# A nanobody against a helical face of arsenate reductase

A surface that mixes exposed hydrophobic side chains with carboxylates poses a double problem: a binder has to cover the former without stripping the latter of water or polar partners. The largely helical site considered here, on arsenate reductase from Lactococcus, set tyrosine, leucine and phenylalanine among aspartates and glutamates. Every structure and effect described was computed, not measured.

Target sequence: MIKVYFRGSCGSSRRAFSWFEKYNINVQKYQISKMTRSDLVKLLQLSDEGWKDIIKRPGKSSSEVRDAITYMELLSFNEALDFVLSHPYVLQTPIIIDGNNYLIGYNEDEIRKFLPKEYRRHRLLSE

Starting nanobody: EVQLQASGGGLVQAGGSLRLSCAASRSISSIFAMGWYRQAPGKQRELVASITNSGITFYPDSVKGRFAISRDNAENTVYLQMNSLKPEDTAVYYCNTRFSSGRQFWGQGTQVTVSS

Computed backbone of the complex, before any changes:
């Protein structure tokens, strides 16, 4: 079952939900504040660049978010996990997880990896 | 360089409260983060509270809701209010400063002992 962690104020989250609805794909929706330790560890294990892939970009963030990211980067692994779970505003949204597949943010091409084979075949025939 | 003077430790019964103080030798407004760590015999030193110069606080689950860190820039002092103390809170408590570069400075410890 596909999980989508989202933020209501996030345009990319809304675009991801619209895409899943368009292809009639059911997803489990969770506010980003409901991020679990186990899912966060899984994301870090799957990511190529670790935290860099998962947290917000400092240059496009408020001073509070920038300071939080700076502090997080000074912590040990377990401390950083606990810090992020108590400060979920540092995380990018949406975060999409299905088994060993994940996507951070919305990307029209990359999100297609969540299509079942029958939906891909159906889309090609209908175009 | 920052010199740190920690005080306020002592013996208290379970359920009691203590307030630790950490006075810094220079203005704490220029220090990125200050915190409290503790170390019990045979255990690794662990972070129990921190506060950034912008006011972001952090507590691990073991003390969340019971401990509160605060700072007084005018007095160059950081406080740790410890409430609802448990015997497992028994440790030497150290205050710490951290610069954005990652460089750290430590105070001498103050013993906190919580009797059952």
């Amino acid at each position: 079952m596909i999980k989508v962690y989202f933020r209501g104020s996030c345009g990319s989250s809304r675009r991801a939900f619209s895409w899943f609805e368009k292809y009639n794909i059911n997803v489990q929706k969770y506010q980003i504040s409901k991020m679990t330790r186990s899912d966060l560890v899984k994301l870090l294990q799957l990511s190529d660049e670790g935290w860099k892939d998962i947290i917000k970009r400092p240059g496009k963030s408020s001073s509070e978010v920038r300071d939080a990211i700076t502090y997080m980067e000074l912590l040990s692994f377990n401390e950083a996990l606990d810090f992020v779970l108590s400060h979920p505003y540092v995380l990018q949204t949406p975060i999409i997880i299905d088994g060993n597949n994940y996507l951070i943010g919305y990307n029209e091409d990359e999100i297609r990896k969540f299509l079942p084979k029958e939906y891909r075949r159906h889309r090609l025939l209908s175009e | 360089e920052v010199q740190l003077q920690a005080s306020g430790g002592g013996l208290v019964q379970a359920g009691g409260s203590l307030r630790l103080s950490c006075a810094a030798s220079r203005s704490i407004s220029s220090i990125f983060a200050m915190g409290w760590y503790r170390q019990a015999p045979g255990k690794q030193r662990e972070l129990v509270a921190s506060i950034t110069n912008s006011g972001i606080t952090f507590y691990p689950d073991s003390v969340k809701g019971r401990f509160a860190i605060s700072r007084d820039n005018a007095e160059n002092t950081v406080y740790l209010q410890m409430n609802s103390l448990k015997p497992e809170d028994t440790a030497v408590y150290y205050c710490n400063t951290r610069f954005s570069s990652g460089r750290q400075f430590w105070g001498q410890g103050t013993q906190v002992t919580v009797s059952s």

Numbering runs sequentially along each chain, without an antibody scheme. All mutations were in the nanobody, and each mutant was compared with the parent sequence, the best design up to that point.

## The hydrophobic patch and its polar rim

The first mutant combined Phe32→Asp in CDR1 with Arg98→Gln in CDR3. Phe32 had lain against target Asp67, Thr70, Tyr71 and Leu74, while Arg98 had touched Leu74 and hydrogen-bonded to its backbone. The mutant ranked far lower and could not be placed reliably. A new carboxylate near Asp67 and a lost positive charge were both plausible causes.

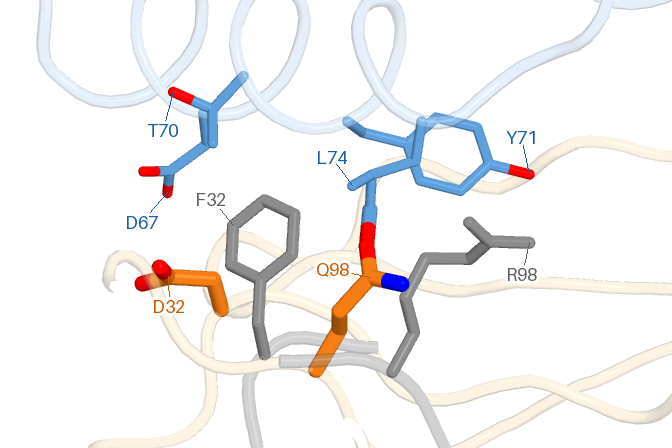
Phe32→Asp and Arg98→Gln, with old side chains in gray, new ones in orange, and target Asp67, Thr70, Tyr71 and Leu74 in blue. Each close-up shows one of several predicted models, with close polar atoms joined by dashes; the text follows the consensus of the predictions, so the two can differ.

In CDR2, Ser50→Ala was paired with Ile56→Val. The serine had hydrogen-bonded to target Tyr71, and the isoleucine had nestled among target Glu64, Asp67, Ala68, Phe83 and His87. The pair was predicted to be strongly deleterious, and no dependable complex emerged. The loss of a hydroxyl, a methyl group or both may have mattered.

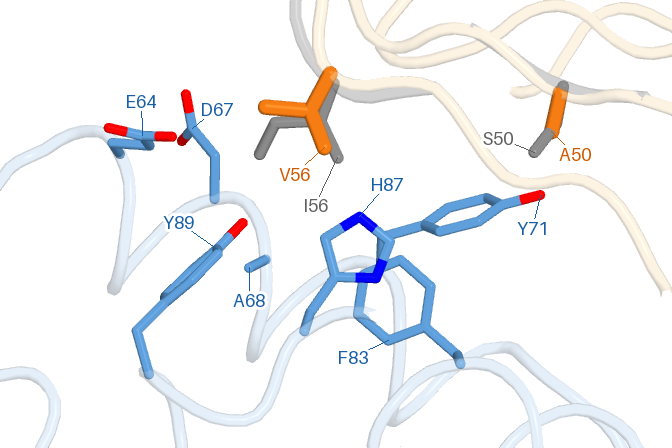
Ser50→Ala and Ile56→Val overlaid on the parent pose, near target Asp67, Ala68, Tyr71 and Phe83.

Ser50→Phe and Ile56→Ser altered the same two contacts, and the ranking was essentially unchanged. The nanobody adopted a different pose, with Phe50 against target Thr70, Tyr71 and Leu74 and Ser56 hydrogen-bonded to Asp67. New aromatic packing perhaps offset the missing isoleucine. The parent sequence was retained.

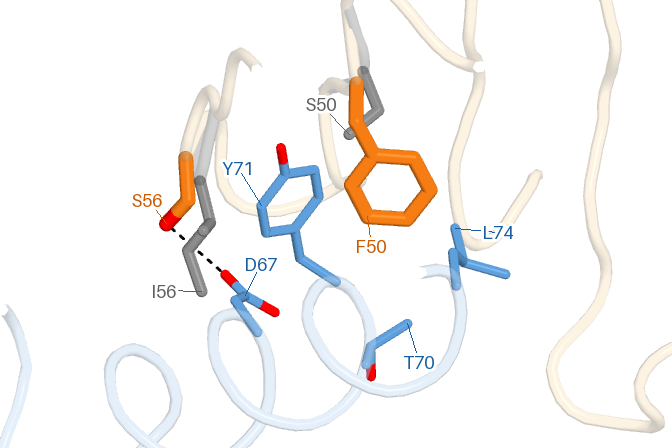
Ser50→Phe and Ile56→Ser by target Asp67, Thr70, Tyr71 and Leu74, with the parent overlaid on the mutant's pose.

Ser54→Asn replaced a CDR2 hydrogen-bond partner of target Asp67, while Ile56→Val shortened the side chain beside target Ala68 and Phe83. This mutant ranked far lower. Its placement was uncertain, and the pair alone could not show which mutation was responsible.

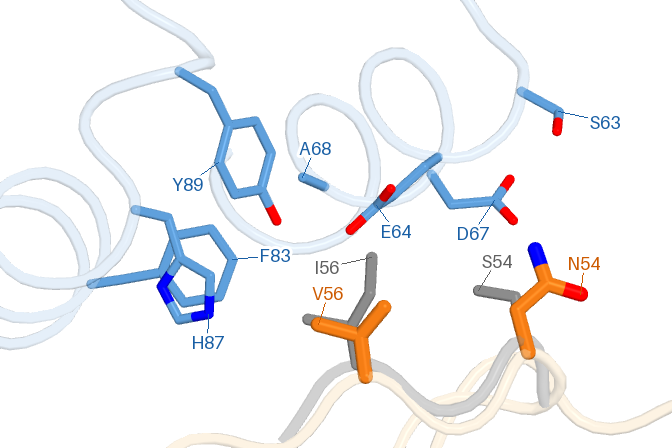
Ser54→Asn and Ile56→Val overlaid on the parent pose, near target Glu64, Asp67, Ala68 and Phe83.

Arg98→Asn changed only the residue that had bonded to the backbone of target Leu74. The predicted effect was strongly deleterious, leaving no well-defined complex. Like the earlier glutamine, asparagine is neutral and shorter than arginine, suggesting a need for reach, positive charge or both.

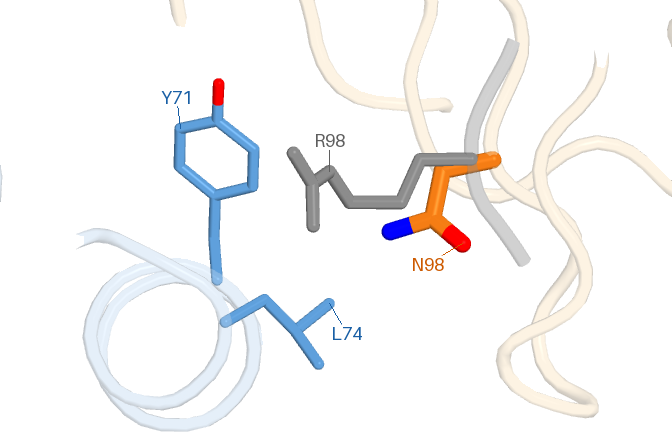
Arg98→Asn overlaid on the parent pose, beside target Tyr71 and Leu74.

Ser54→Asn was then made alone, again replacing the partner of target Asp67. It ranked far lower, with no trustworthy geometry, so this mutation could have sufficed to sink the earlier pair. Asparagine can also donate hydrogen bonds, but its larger amide probably fitted poorly where a hydroxyl had served.

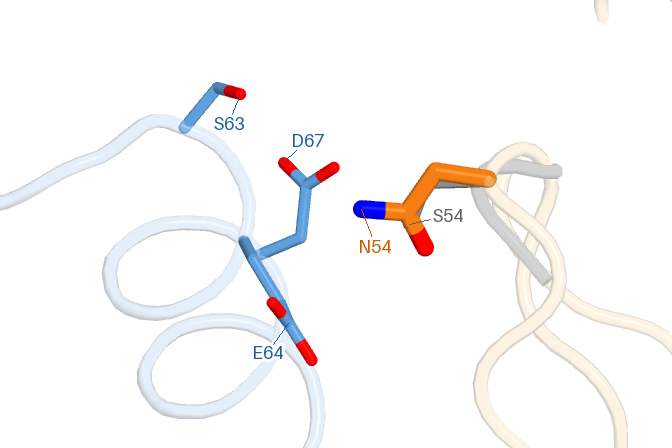
Ser54→Asn overlaid on the parent pose, beside target Ser63, Glu64 and Asp67.

## Central contacts and their neighbors

Ala33→Trp in CDR1 accompanied Asn53→Tyr in CDR2. The alanine had rested on target Tyr71, and the asparagine had only grazed Asp67. Together they were predicted to be strongly deleterious. No reliable structure was available to explain this, although an indole replacing a methyl group could have crowded Tyr71.

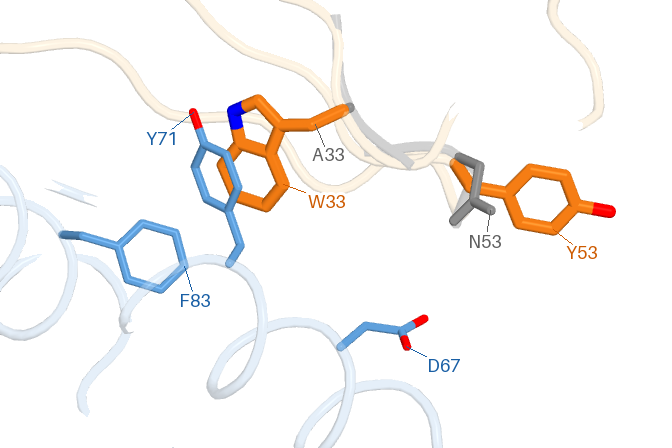
Ala33→Trp and Asn53→Tyr overlaid on the parent pose, near target Asp67, Tyr71 and Phe83.

Phe32→Leu exchanged the ring lying over target Asp67, Thr70, Tyr71 and Leu74, and Thr57→Asn changed a CDR2 residue whose backbone had bonded to target His87. The mutant ranked far lower and lacked a convincing orientation. Because a backbone bond can survive a side-chain change, the lost ring seemed the likelier cause.

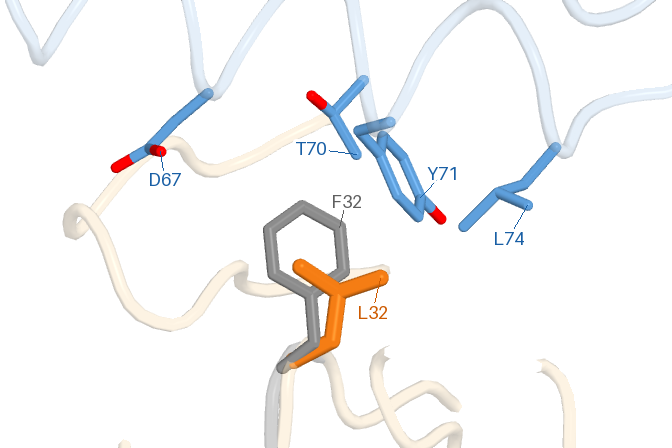
Phe32→Leu overlaid on the parent pose, against target Asp67, Thr70, Tyr71 and Leu74.

Ile56→Ala came with Phe99→Ile in CDR3. Ile56 had bridged target residues including Ala68 and Phe83, whereas Phe99 had merely brushed Leu74. The prediction was strongly deleterious, and the arrangement of the complex was unresolved. A gap left at position 56 was a reasonable, though unisolated, explanation.

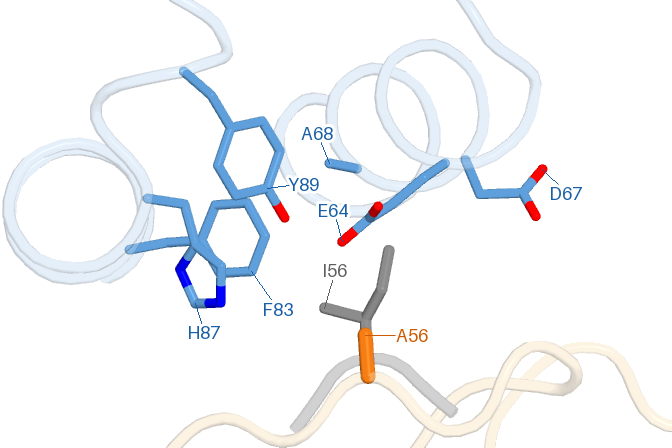
Ile56→Ala overlaid on the parent pose, among target Glu64, Asp67, Ala68, Phe83 and His87.

## CDR3 and target Leu74

Arg98→Lys replaced the arginine that had touched target Leu74 and bonded to its backbone. This mutant ranked far higher and became the parent sequence. Lys98 still leaned on Leu74 but made no such hydrogen bond, which was therefore dispensable. A long cationic side chain seemed to suit this acidic site, though the contacts did not explain why lysine surpassed arginine.

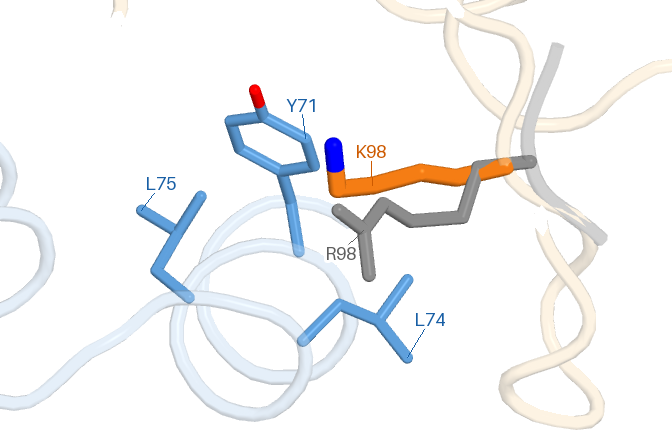
Arg98→Lys beside target Tyr71, Leu74 and Leu75.

Ser100→Thr and Gly102→Arg changed two peripheral residues: the serine had skimmed target Thr70 and Leu74, and the glycine Leu74 alone. The pair was predicted to be beneficial and was carried forward. Thr100 stayed in marginal contact with Thr70, while Arg102 lay against Leu74 and hydrogen-bonded to the backbone of target Glu73. These contacts pointed to the arginine, but neither mutation was tested alone.

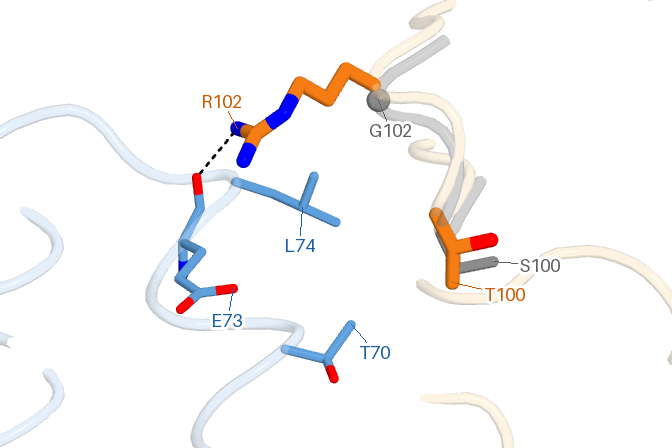
Ser100→Thr and Gly102→Arg near target Thr70, Glu73 and Leu74.

## Around target Tyr71 and Phe83

Phe32→Leu was next made by itself, replacing the ring that covered target Asp67, Thr70, Tyr71 and Leu74. It ranked far lower. Leucine kept Thr70 and Leu74 but lost Asp67 and Tyr71, and added packing of nanobody Ser54 on Asp67 and Ile56 on target Glu64 did not compensate. The breadth of the ring apparently mattered beyond its hydrophobicity.

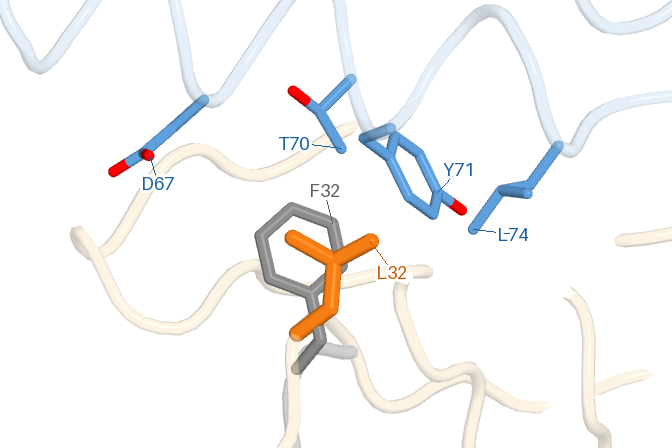
Phe32→Leu against target Asp67, Thr70, Tyr71 and Leu74.

Thr52→Trp enlarged a CDR2 residue that had sat against target Tyr71. The mutation was predicted to be strongly deleterious, and the nanobody had no credible placement. There was probably too little room for an indole.

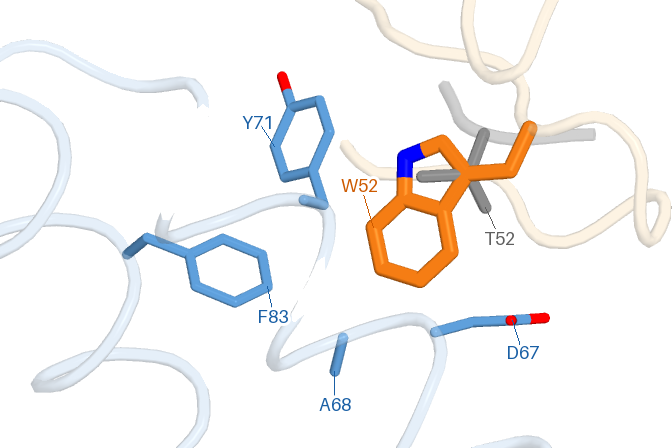
Thr52→Trp overlaid on the parent pose, near target Asp67, Ala68, Tyr71 and Phe83.

Ser50→Gly removed the hydroxyl bonded to target Tyr71, and Phe99→Met changed a glancing contact with target Leu74. The mutant ranked higher, and both mutations entered the parent sequence. Gly50 scarcely reached Tyr71 and Met99 only brushed Leu74, so the contacts left the gain unexplained. The serine's hydrogen bond was evidently not essential here, which cast suspicion on Ile56→Val in the earlier Ser50→Ala mutant.

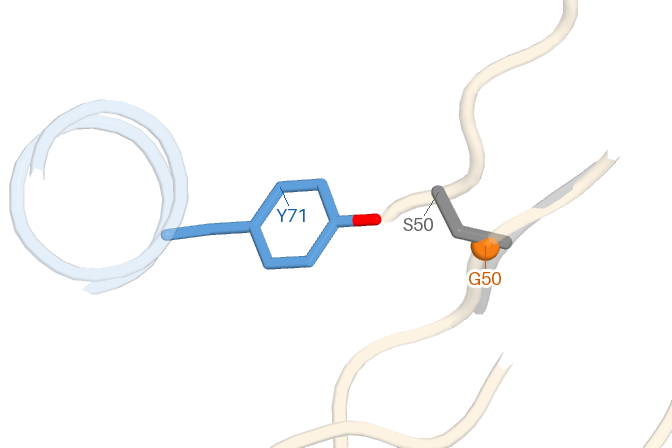
Ser50→Gly beside target Tyr71.

Thr57→Leu and Phe58→Tyr altered adjacent CDR2 residues, the first bonded through its backbone to target His87 and the second resting on target Asp82 and Phe83. The pair was predicted to be neutral and was not kept. Leu57 preserved the backbone bond, and Tyr58 retained the ring's contacts while adding Tyr71. Conservation of both interactions probably accounted for the tolerance.

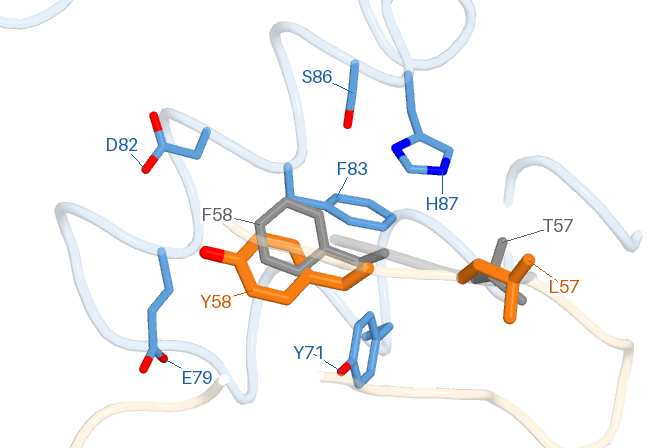
Thr57→Leu and Phe58→Tyr near target Tyr71, Asp82, Phe83 and His87.

## The interface as a whole

The best design carried Ser50→Gly, Arg98→Lys, Phe99→Met, Ser100→Thr and Gly102→Arg. It ranked far higher than the starting nanobody, and its interface was predicted with confidence.

Final nanobody: EVQLQASGGGLVQAGGSLRLSCAASRSISSIFAMGWYRQAPGKQRELVAGITNSGITFYPDSVKGRFAISRDNAENTVYLQMNSLKPEDTAVYYCNTKMTSRRQFWGQGTQVTVSS

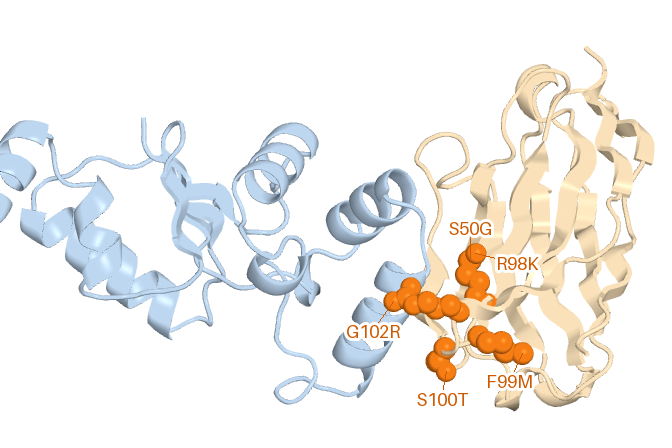
The final complex, with the target in pale blue, the nanobody in pale orange and side chains that differ from the start as orange spheres.

The predictions favored a binder that covered target Tyr71 and Leu74 with the aromatic ring of Phe32 and met target Phe83 with Ile56 and an aromatic residue at 58. Beside Leu74 they favored long cationic side chains: lysine at 98 and, less certainly, arginine at 102. Nanobody Ser54 supplied a compact hydrogen-bond donor to target Asp67, the backbone at 57 bonded to His87, and framework Leu47 touched Glu79.

In this pose, the preferred residues facing Tyr71 were small, namely Ala33, Gly50 and Thr52. The predictions argued against leucine at 32, tryptophan at 52 and asparagine at 54 or 98, each tested singly. On the weaker evidence of paired mutations, they also discouraged an acid at 32, bulk at 33 and a shorter aliphatic side chain at 56.